Engineer: The target is a DUF721 domain-containing protein from the Parcubacteria group: MFQDIKSILRRSLRQKGIDQAVVAAQVVEAFRTVVGELLGPRVAASLRQVALKGDTLQVSAGSSALAAELSMRQTAILQALSERFPGSYFRLKIFG

The starting antibody Fv is: VH: EVQLVQSGAEVKKPGESLKISCKGSGYTFTSHSLGWVRQMPGKGLEWMGYILAWYDLIRYSEKFKVQVTISADKSISTAYLQWSSLKASDTAMYYCARLLREPKFSSYIDVWGQGTLVTVSS VL: DIVMTQTPLSLSVTPGQPASISCRSSQSLLYGKDNTYLHWYLQKPGQSPQLLIYEVSNRASGVPDRFSGSGSGTDFTLKISRVEAEDVGVYYCMQSLDHPYTFGQGTKVEIK

This is the structural model for those sequences.
Amino acid sequence: MFQDIKSILRRSLRQKGIDQAVVAAQVVEAFRTVVGELLGPRVAASLRQVALKGDTLQVSAGSSALAAELSMRQTAILQALSERFPGSYFRLKIFG
Amino acid sequence: EVQLVQSGAEVKKPGESLKISCKGSGYTFTSHSLGWVRQMPGKGLEWMGYILAWYDLIRYSEKFKVQVTISADKSISTAYLQWSSLKASDTAMYYCARLLREPKFSSYIDVWGQGTLVTVSS
Amino acid sequence: DIVMTQTPLSLSVTPGQPASISCRSSQSLLYGKDNTYLHWYLQKPGQSPQLLIYEVSNRASGVPDRFSGSGSGTDFTLKISRVEAEDVGVYYCMQSLDHPYTFGQGTKVEIK
């Protein structure tokens, strides 16, 4: 385990009720980046719609195959995303 | 200096198990994907799959998905390629390969191991 | 899977003369505005492969400027302006747009 309490406390910026439009755009962009870094440019390009509602990323995959890939990799994707936003924990909801 | 050092050549019989290793040094092992490439005698290069150890993320080429297991031990910066039951058709040179990541998700091999020759014969 | 096709598969060159190797992909390797996921490797006799060119035209560190890459979309070329004895080996193109990554069949370059 390379994460420690100090990394969680660094740059904590996530609370309900903060300017959601700016934060949501940053998280959505980071999500696309994470998917591209972990799974490659083709997979990142196939994402249709990504929105953050509360703590949940809602993702329209462009195919059932992509939806399955994202679901199978969900833990890795969410771990990488949370590292970019210390103190924030995200969930993923995938629509086919 | 970034180095990938592989375990030595192996001579095996069909049906035996085997685990070969690739030790990375000179970089943060868990921050880069490490892939495996097969080269059968007199043939070209074939991508087998990769591991990104920080996230325990493993991807296989479909051709190799049930034939081998890719794994790593982060504590010793070492990746593994493993067969539960070798076949004569597994005779090949096996390279480990570090993927360098560039902006816009470009990944290419920037460092190769020296190779591990696996010979499977009766 | 994206199929990578190299031509020629074998090339015999007089020292000092140019050489040209073609690589064609079954799909465009362009992503976004201008990122193209095509790379070249050289495997010298008895050695591991080594990176020559990444993203079509960028020479890896230590690669002489007599090596150049060009192309776009599905058609790519590696050129050696003046072949030297140390350039002998098998040249491979590789795509990293989509997993599994795939290599061309290789082009064996020999000195005449």

Analyst: All structures and binding effects here are computed estimates, untested by experiment.

Engineer: Numbering each chain sequentially, the first change is heavy I58V in CDR-H2. Ile58 hydrogen-bonds to target Arg73 through its backbone. Should I prioritize this variant?

Analyst: No, predicted binding falls sharply, and the start remains the working design. The variant has no reliable placement on the target. Valine is only one carbon smaller and has the same backbone, so that hydrogen bond doesn't explain the drop.

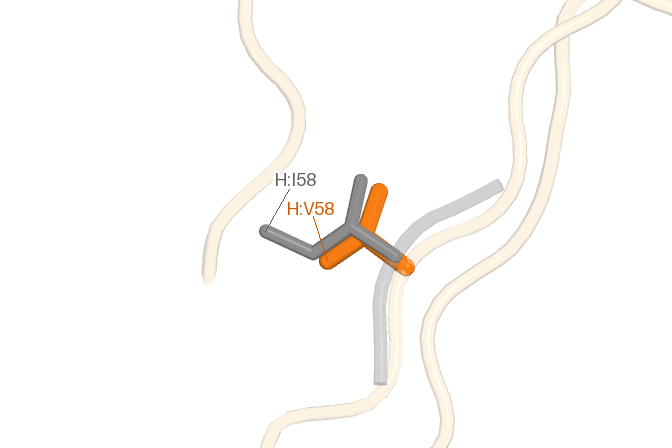
Heavy I58V is shown with the old side chain gray and the new one orange; target residues, blue in close-ups, are too distant to appear here. The close-ups each come from a single predicted structure, whose polar contacts are dashed; a bond that most other predictions lack is treated as absent in the text.

Engineer: Heavy Thr30 in CDR-H1 has no steady contact with the target. Is T30R predicted to improve on the working design?

Analyst: No, it is a setback. The modeled complex becomes uncertain, and with no contact to lose, the cause is unclear.

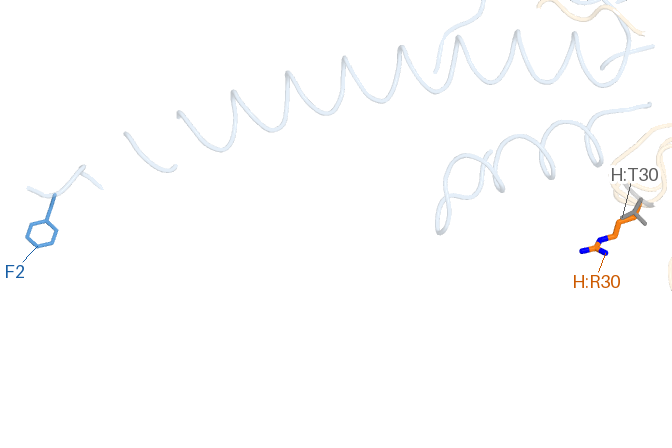
Heavy T30R is shown with target Phe2.

Engineer: Heavy Arg101 in CDR-H3 rests against target Glu37. What would you anticipate from R101H?

Analyst: A steep decline in predicted binding, with no dependable pose. Histidine is shorter and mostly neutral, so it probably suits the acidic Glu37 less well than a long, positive arginine.

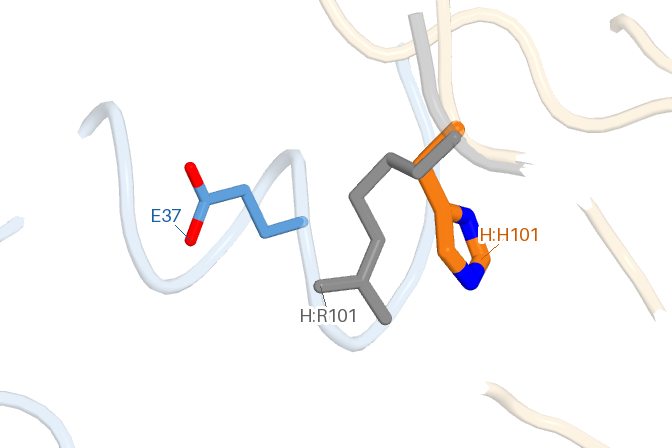
Heavy R101H is laid onto the earlier design's pose beside target Glu37.

Engineer: Light Ser28 in CDR-L1 only grazes target Arg42. Should S28I be a priority?

Analyst: No, binding is expected to fall a long way, and the binder's position becomes doubtful. A small polar side chain gives way to a branched, greasy one, but so faint a contact hardly accounts for the loss.

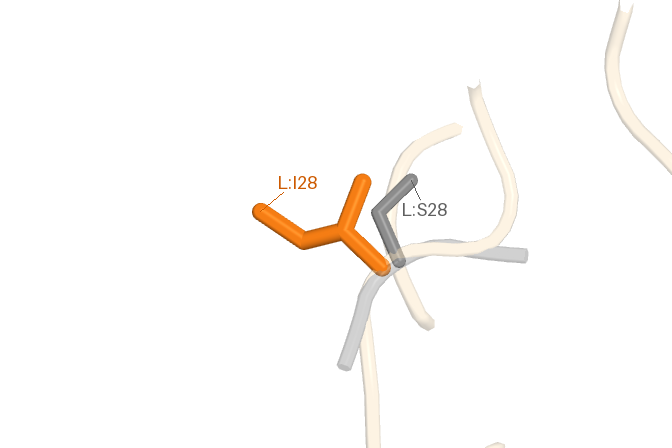
Light S28I is shown with no target residue near enough to draw.

Engineer: Heavy Tyr50 in CDR-H2 hydrogen-bonds to the backbone of target Leu38. Is Y50E an improvement?

Analyst: No, it is predicted to be far worse, and no convincing complex emerges. Glutamate lacks tyrosine's reach and its hydrogen-bond-donating hydroxyl. A negative charge may also be unwelcome along the stretch that carries target Glu37.

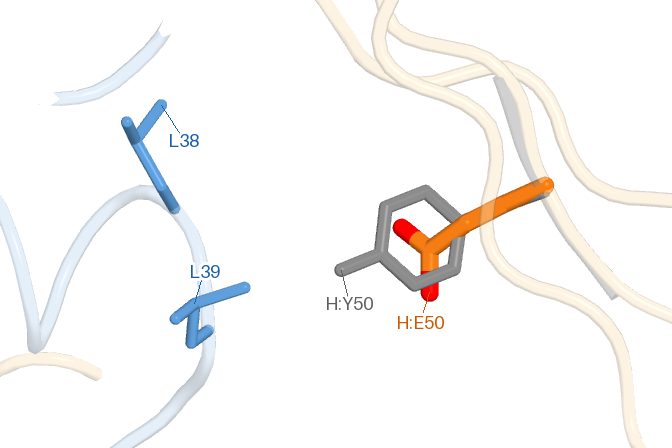
Heavy Y50E is overlaid on the earlier design's pose with target Leu38 and Leu39.

Engineer: Light Ser96 in CDR-L3 just brushes target Pro41. What would you expect from S96F?

Analyst: A decline in computed binding. The pose is too uncertain to assign new contacts. The ring may be too bulky for the space serine occupies, though that is a guess.

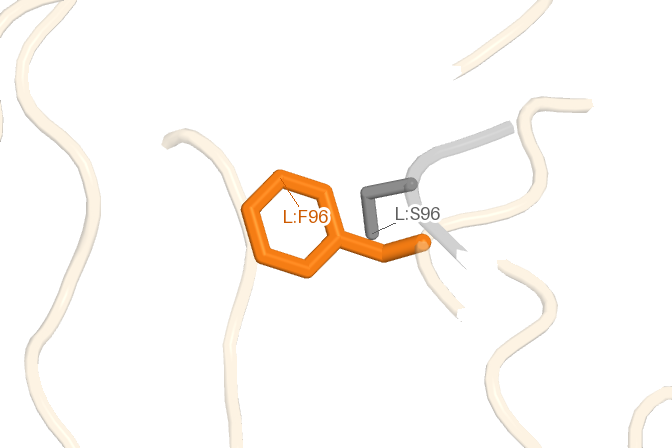
Light S96F appears with no target residue within drawing distance.

Engineer: Heavy R101L puts leucine in place of the arginine lying against target Glu37. Should I prioritize it?

Analyst: No, predicted binding drops heavily, so the start is still the working design. The variant finds no clear seat on the target. Leucine and histidine both give up arginine's length and dependable charge, which suggests those features matter beside Glu37.

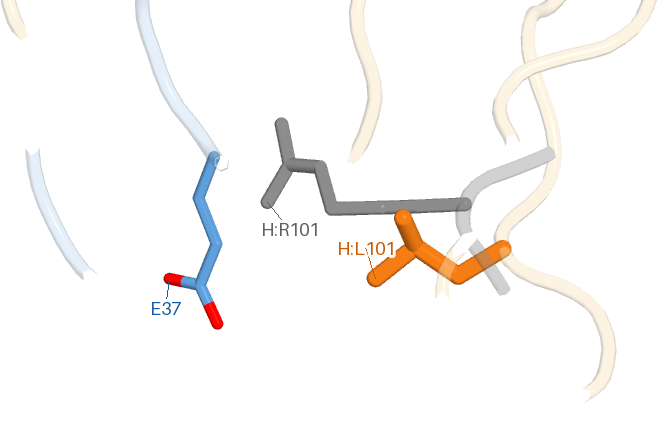
Heavy R101L is laid onto the earlier design's pose next to target Glu37.

Engineer: Heavy Trp54 in CDR-H2 leans on target Glu83 and hydrogen-bonds to it. Does W54R improve on the working design?

Analyst: Yes, the predicted improvement is large, and W54R is carried forward. Arg54 forms a salt bridge with Glu83, and heavy Leu52 gains contact with target Leu38. The likely reason is that a positive side chain complements the carboxylate better than a neutral indole does.

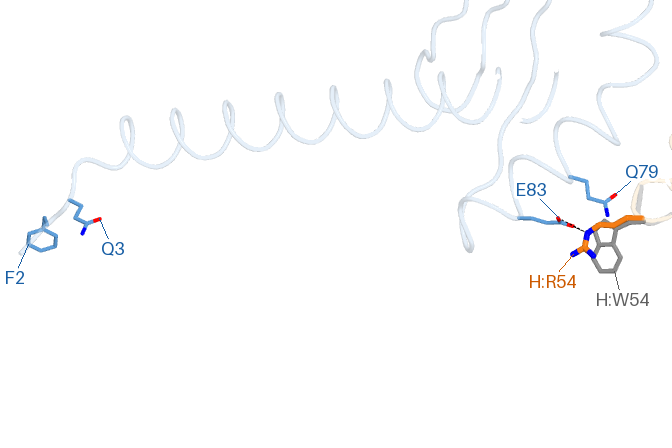
Heavy W54R is shown with target Phe2, Gln3, Gln79 and Glu83.

Engineer: Next door, heavy Tyr55 lies against target Leu38, Ala76, Gln79, Ala80 and Glu83, and hydrogen-bonds to Glu83. What do you anticipate from Y55H?

Analyst: A large decline in modeled binding, so tyrosine stays. His55 hydrogen-bonds to Gln79 and touches Gln79 and Ala80, but loses the rest. Heavy Leu52 also comes away from target Leu38, and heavy Leu57 from target Leu39 and Arg73. The smaller ring probably cannot span this helical surface, loosening the packing around it.

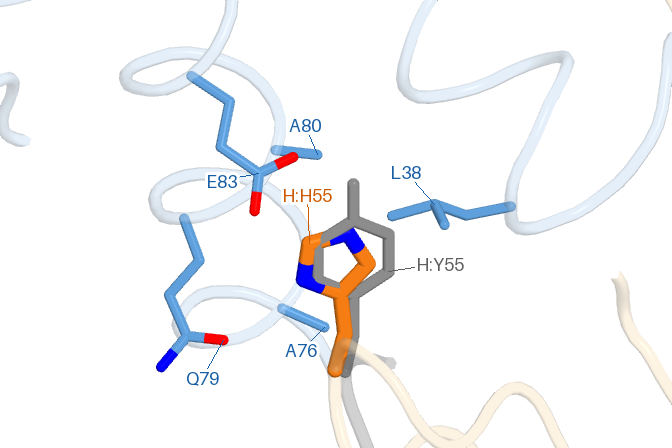
Heavy Y55H is shown with target Leu38, Ala76, Gln79, Ala80 and Glu83.

Engineer: Heavy Y55N replaces that same tyrosine, which reaches from target Leu38 to Glu83. Is it worth prioritizing?

Analyst: No, expected binding falls steeply, and the pose is unreliable. Asparagine can hydrogen-bond, but it is probably too short and polar to replace a ring covering leucine and alanines.

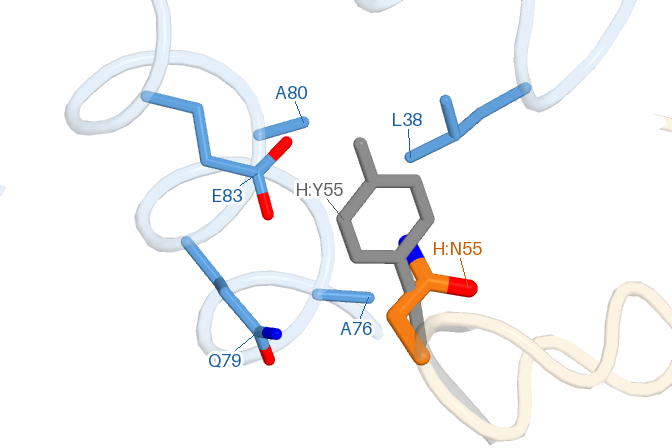
Heavy Y55N is overlaid on the earlier design's pose with target Leu38, Ala76, Gln79, Ala80 and Glu83.

Engineer: Heavy Ser33 in CDR-H1 makes no consistent target contact. Is S33K better than the working design with Arg54?

Analyst: Yes, it is a predicted improvement, and we keep it. Lys33 hydrogen-bonds to the backbone of target Glu37 and Leu38 and lies along Leu38, while heavy Arg101 gives up a hydrogen bond to the Glu37 backbone. Lysine's length seems to bring a donor to carbonyls that serine cannot reach.

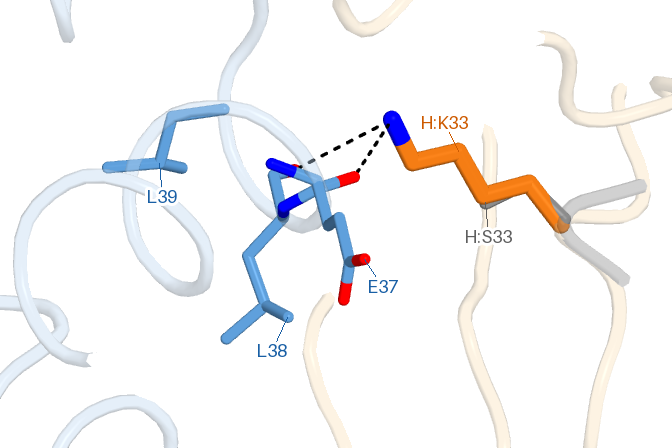
Heavy S33K is shown with target Glu37, Leu38 and Leu39.

Engineer: With Lys33 in place, heavy Tyr55 still covers its patch and hydrogen-bonds to target Glu83. What would you anticipate from Y55N in this background?

Analyst: Again a severe decline in predicted binding, without a trustworthy pose. The added contacts from Lys33 apparently cannot compensate for losing the ring.

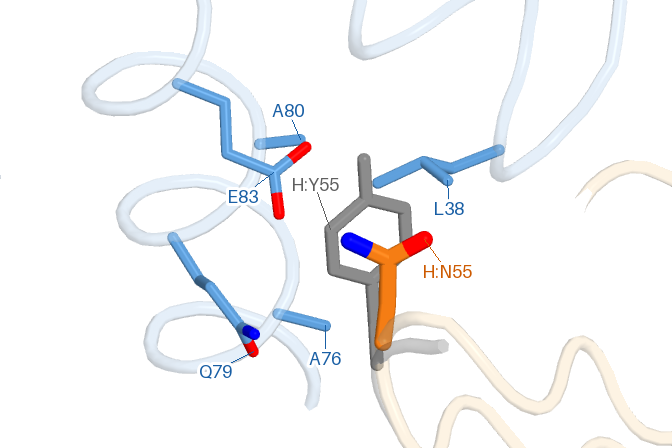
Heavy Y55N is shown among target Leu38, Ala76, Gln79, Ala80 and Glu83.

Engineer: Heavy Y55M offers a hydrophobic side chain where tyrosine meets target Leu38, Ala76, Gln79, Ala80 and Glu83. Should I prioritize that?

Analyst: No, computed binding is much weaker, and the working design stands. The complex is too uncertain to read contacts from. Hydrophobicity alone seems insufficient, since flexible methionine supplies neither the flat ring nor the hydroxyl.

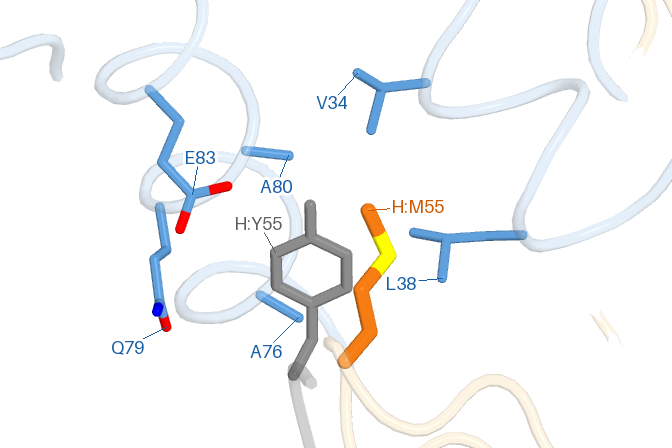
Heavy Y55M is shown with target Val34, Leu38, Ala76, Gln79, Ala80 and Glu83.

Engineer: Light Tyr37 in CDR-L1 sits against target Pro41. Is Y37F predicted to be an improvement?

Analyst: No, it is roughly equal, so we retain tyrosine. Phe37 still meets Pro41, although heavy Phe105 loses touch with target Ala44. The ring appears to do the work here, with little help from the hydroxyl.

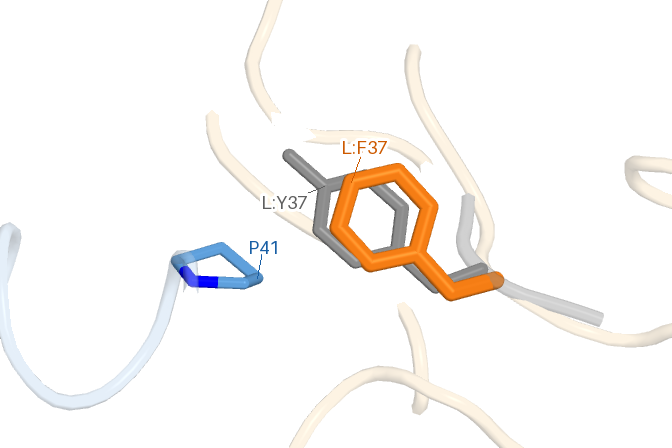
Light Y37F is shown beside target Pro41.

Engineer: Light Leu97 in CDR-L3 contacts target Pro41 and Arg42. What outcome would you expect from L97Y?

Analyst: An improvement in predicted binding, and it joins the working design. Tyr97 keeps those contacts and adds a hydrogen bond between its backbone and that of Arg42. Light Tyr31 gains contact with target Ala44. In exchange, light Gln27 loses its hydrogen bond to Arg42, heavy Leu57 leaves target Ala76, and heavy Phe105 leaves Ala44. Since the new bond uses the main chain, the ring may help by settling the loop differently.

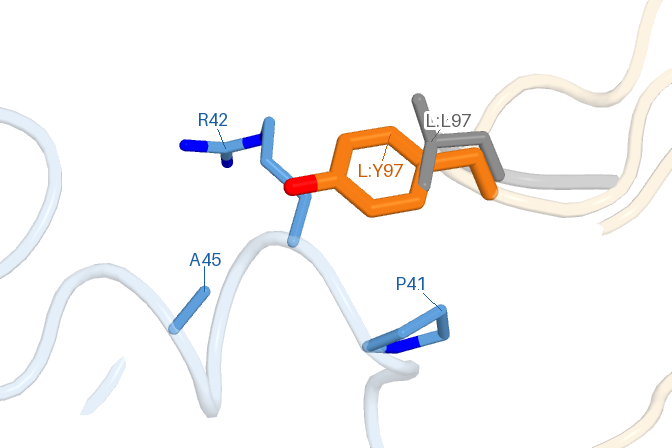
Light L97Y is shown with target Pro41, Arg42 and Ala45.

Engineer: The next step, heavy Y55G, removes the side chain that spans target Leu38, Ala76, Gln79, Ala80 and Glu83. Should I prioritize it?

Analyst: No, predicted binding falls greatly. Gly55 only skims Ala76 and Gln79, and heavy Leu52 parts from Leu38, though heavy Phe105 regains target Ala44. Glycine probably leaves the patch uncovered and may make the loop floppier.

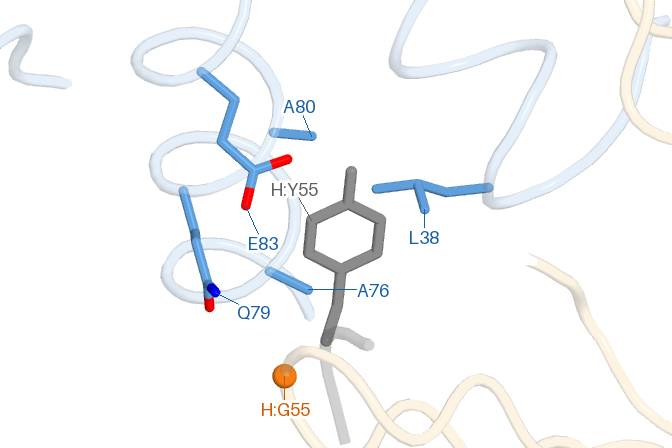
Heavy Y55G is shown with target Leu38, Ala76, Gln79, Ala80 and Glu83.

Engineer: Which design comes out best overall?

Analyst: The one combining heavy W54R, heavy S33K and light L97Y. It has a confidently modeled interface and is predicted to bind far better than the start. Its sequence is: VH: EVQLVQSGAEVKKPGESLKISCKGSGYTFTSHKLGWVRQMPGKGLEWMGYILARYDLIRYSEKFKVQVTISADKSISTAYLQWSSLKASDTAMYYCARLLREPKFSSYIDVWGQGTLVTVSS VL: DIVMTQTPLSLSVTPGQPASISCRSSQSLLYGKDNTYLHWYLQKPGQSPQLLIYEVSNRASGVPDRFSGSGSGTDFTLKISRVEAEDVGVYYCMQSYDHPYTFGQGTKVEIK

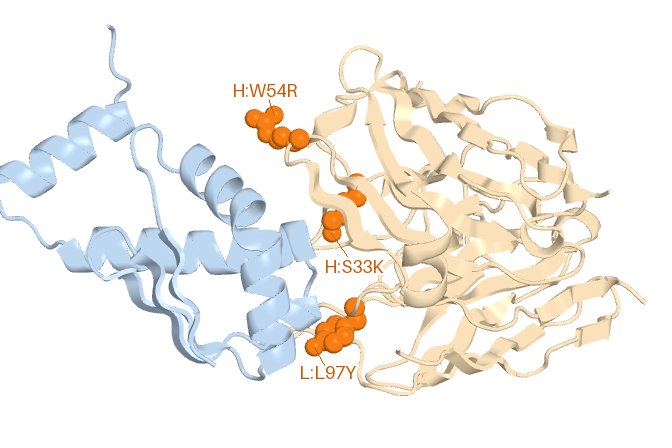
The whole final complex is shown with the target pale blue, the binder pale orange and the side chains that differ from the start as orange spheres.

Engineer: What does this target want from a binder?

Analyst: The predictions favor long, positive side chains facing its glutamates: heavy Arg54, Arg59 and Arg101 form salt bridges with target Glu83, Glu69 and Glu37, respectively. They also favor donors that reach its backbone, with heavy Lys33, Tyr50 and Arg59 bonding to target Glu37, Leu38 and Leu39.

For packing, they favor tyrosine at heavy 55, covering target Leu38, Ala76 and Ala80 while bonding to Glu83, with heavy Leu52 and Leu57 alongside. Aromatic rings surround target Pro41: heavy Phe105 and light Tyr31, Tyr37 and Tyr97, with phenylalanine about as good at light 37. Light Asp98 pairs with target Arg42. The roles of residues never varied, such as light Asp98 and heavy Arg59, rest on modeled contacts alone.

The predictions argue against shrinking heavy Tyr55, trading heavy Arg101 for a shorter, neutral residue, or putting glutamate at heavy 50. They also disfavor heavy I58V and T30R and light S28I and S96F, so a side chain with little target contact is not necessarily free to change.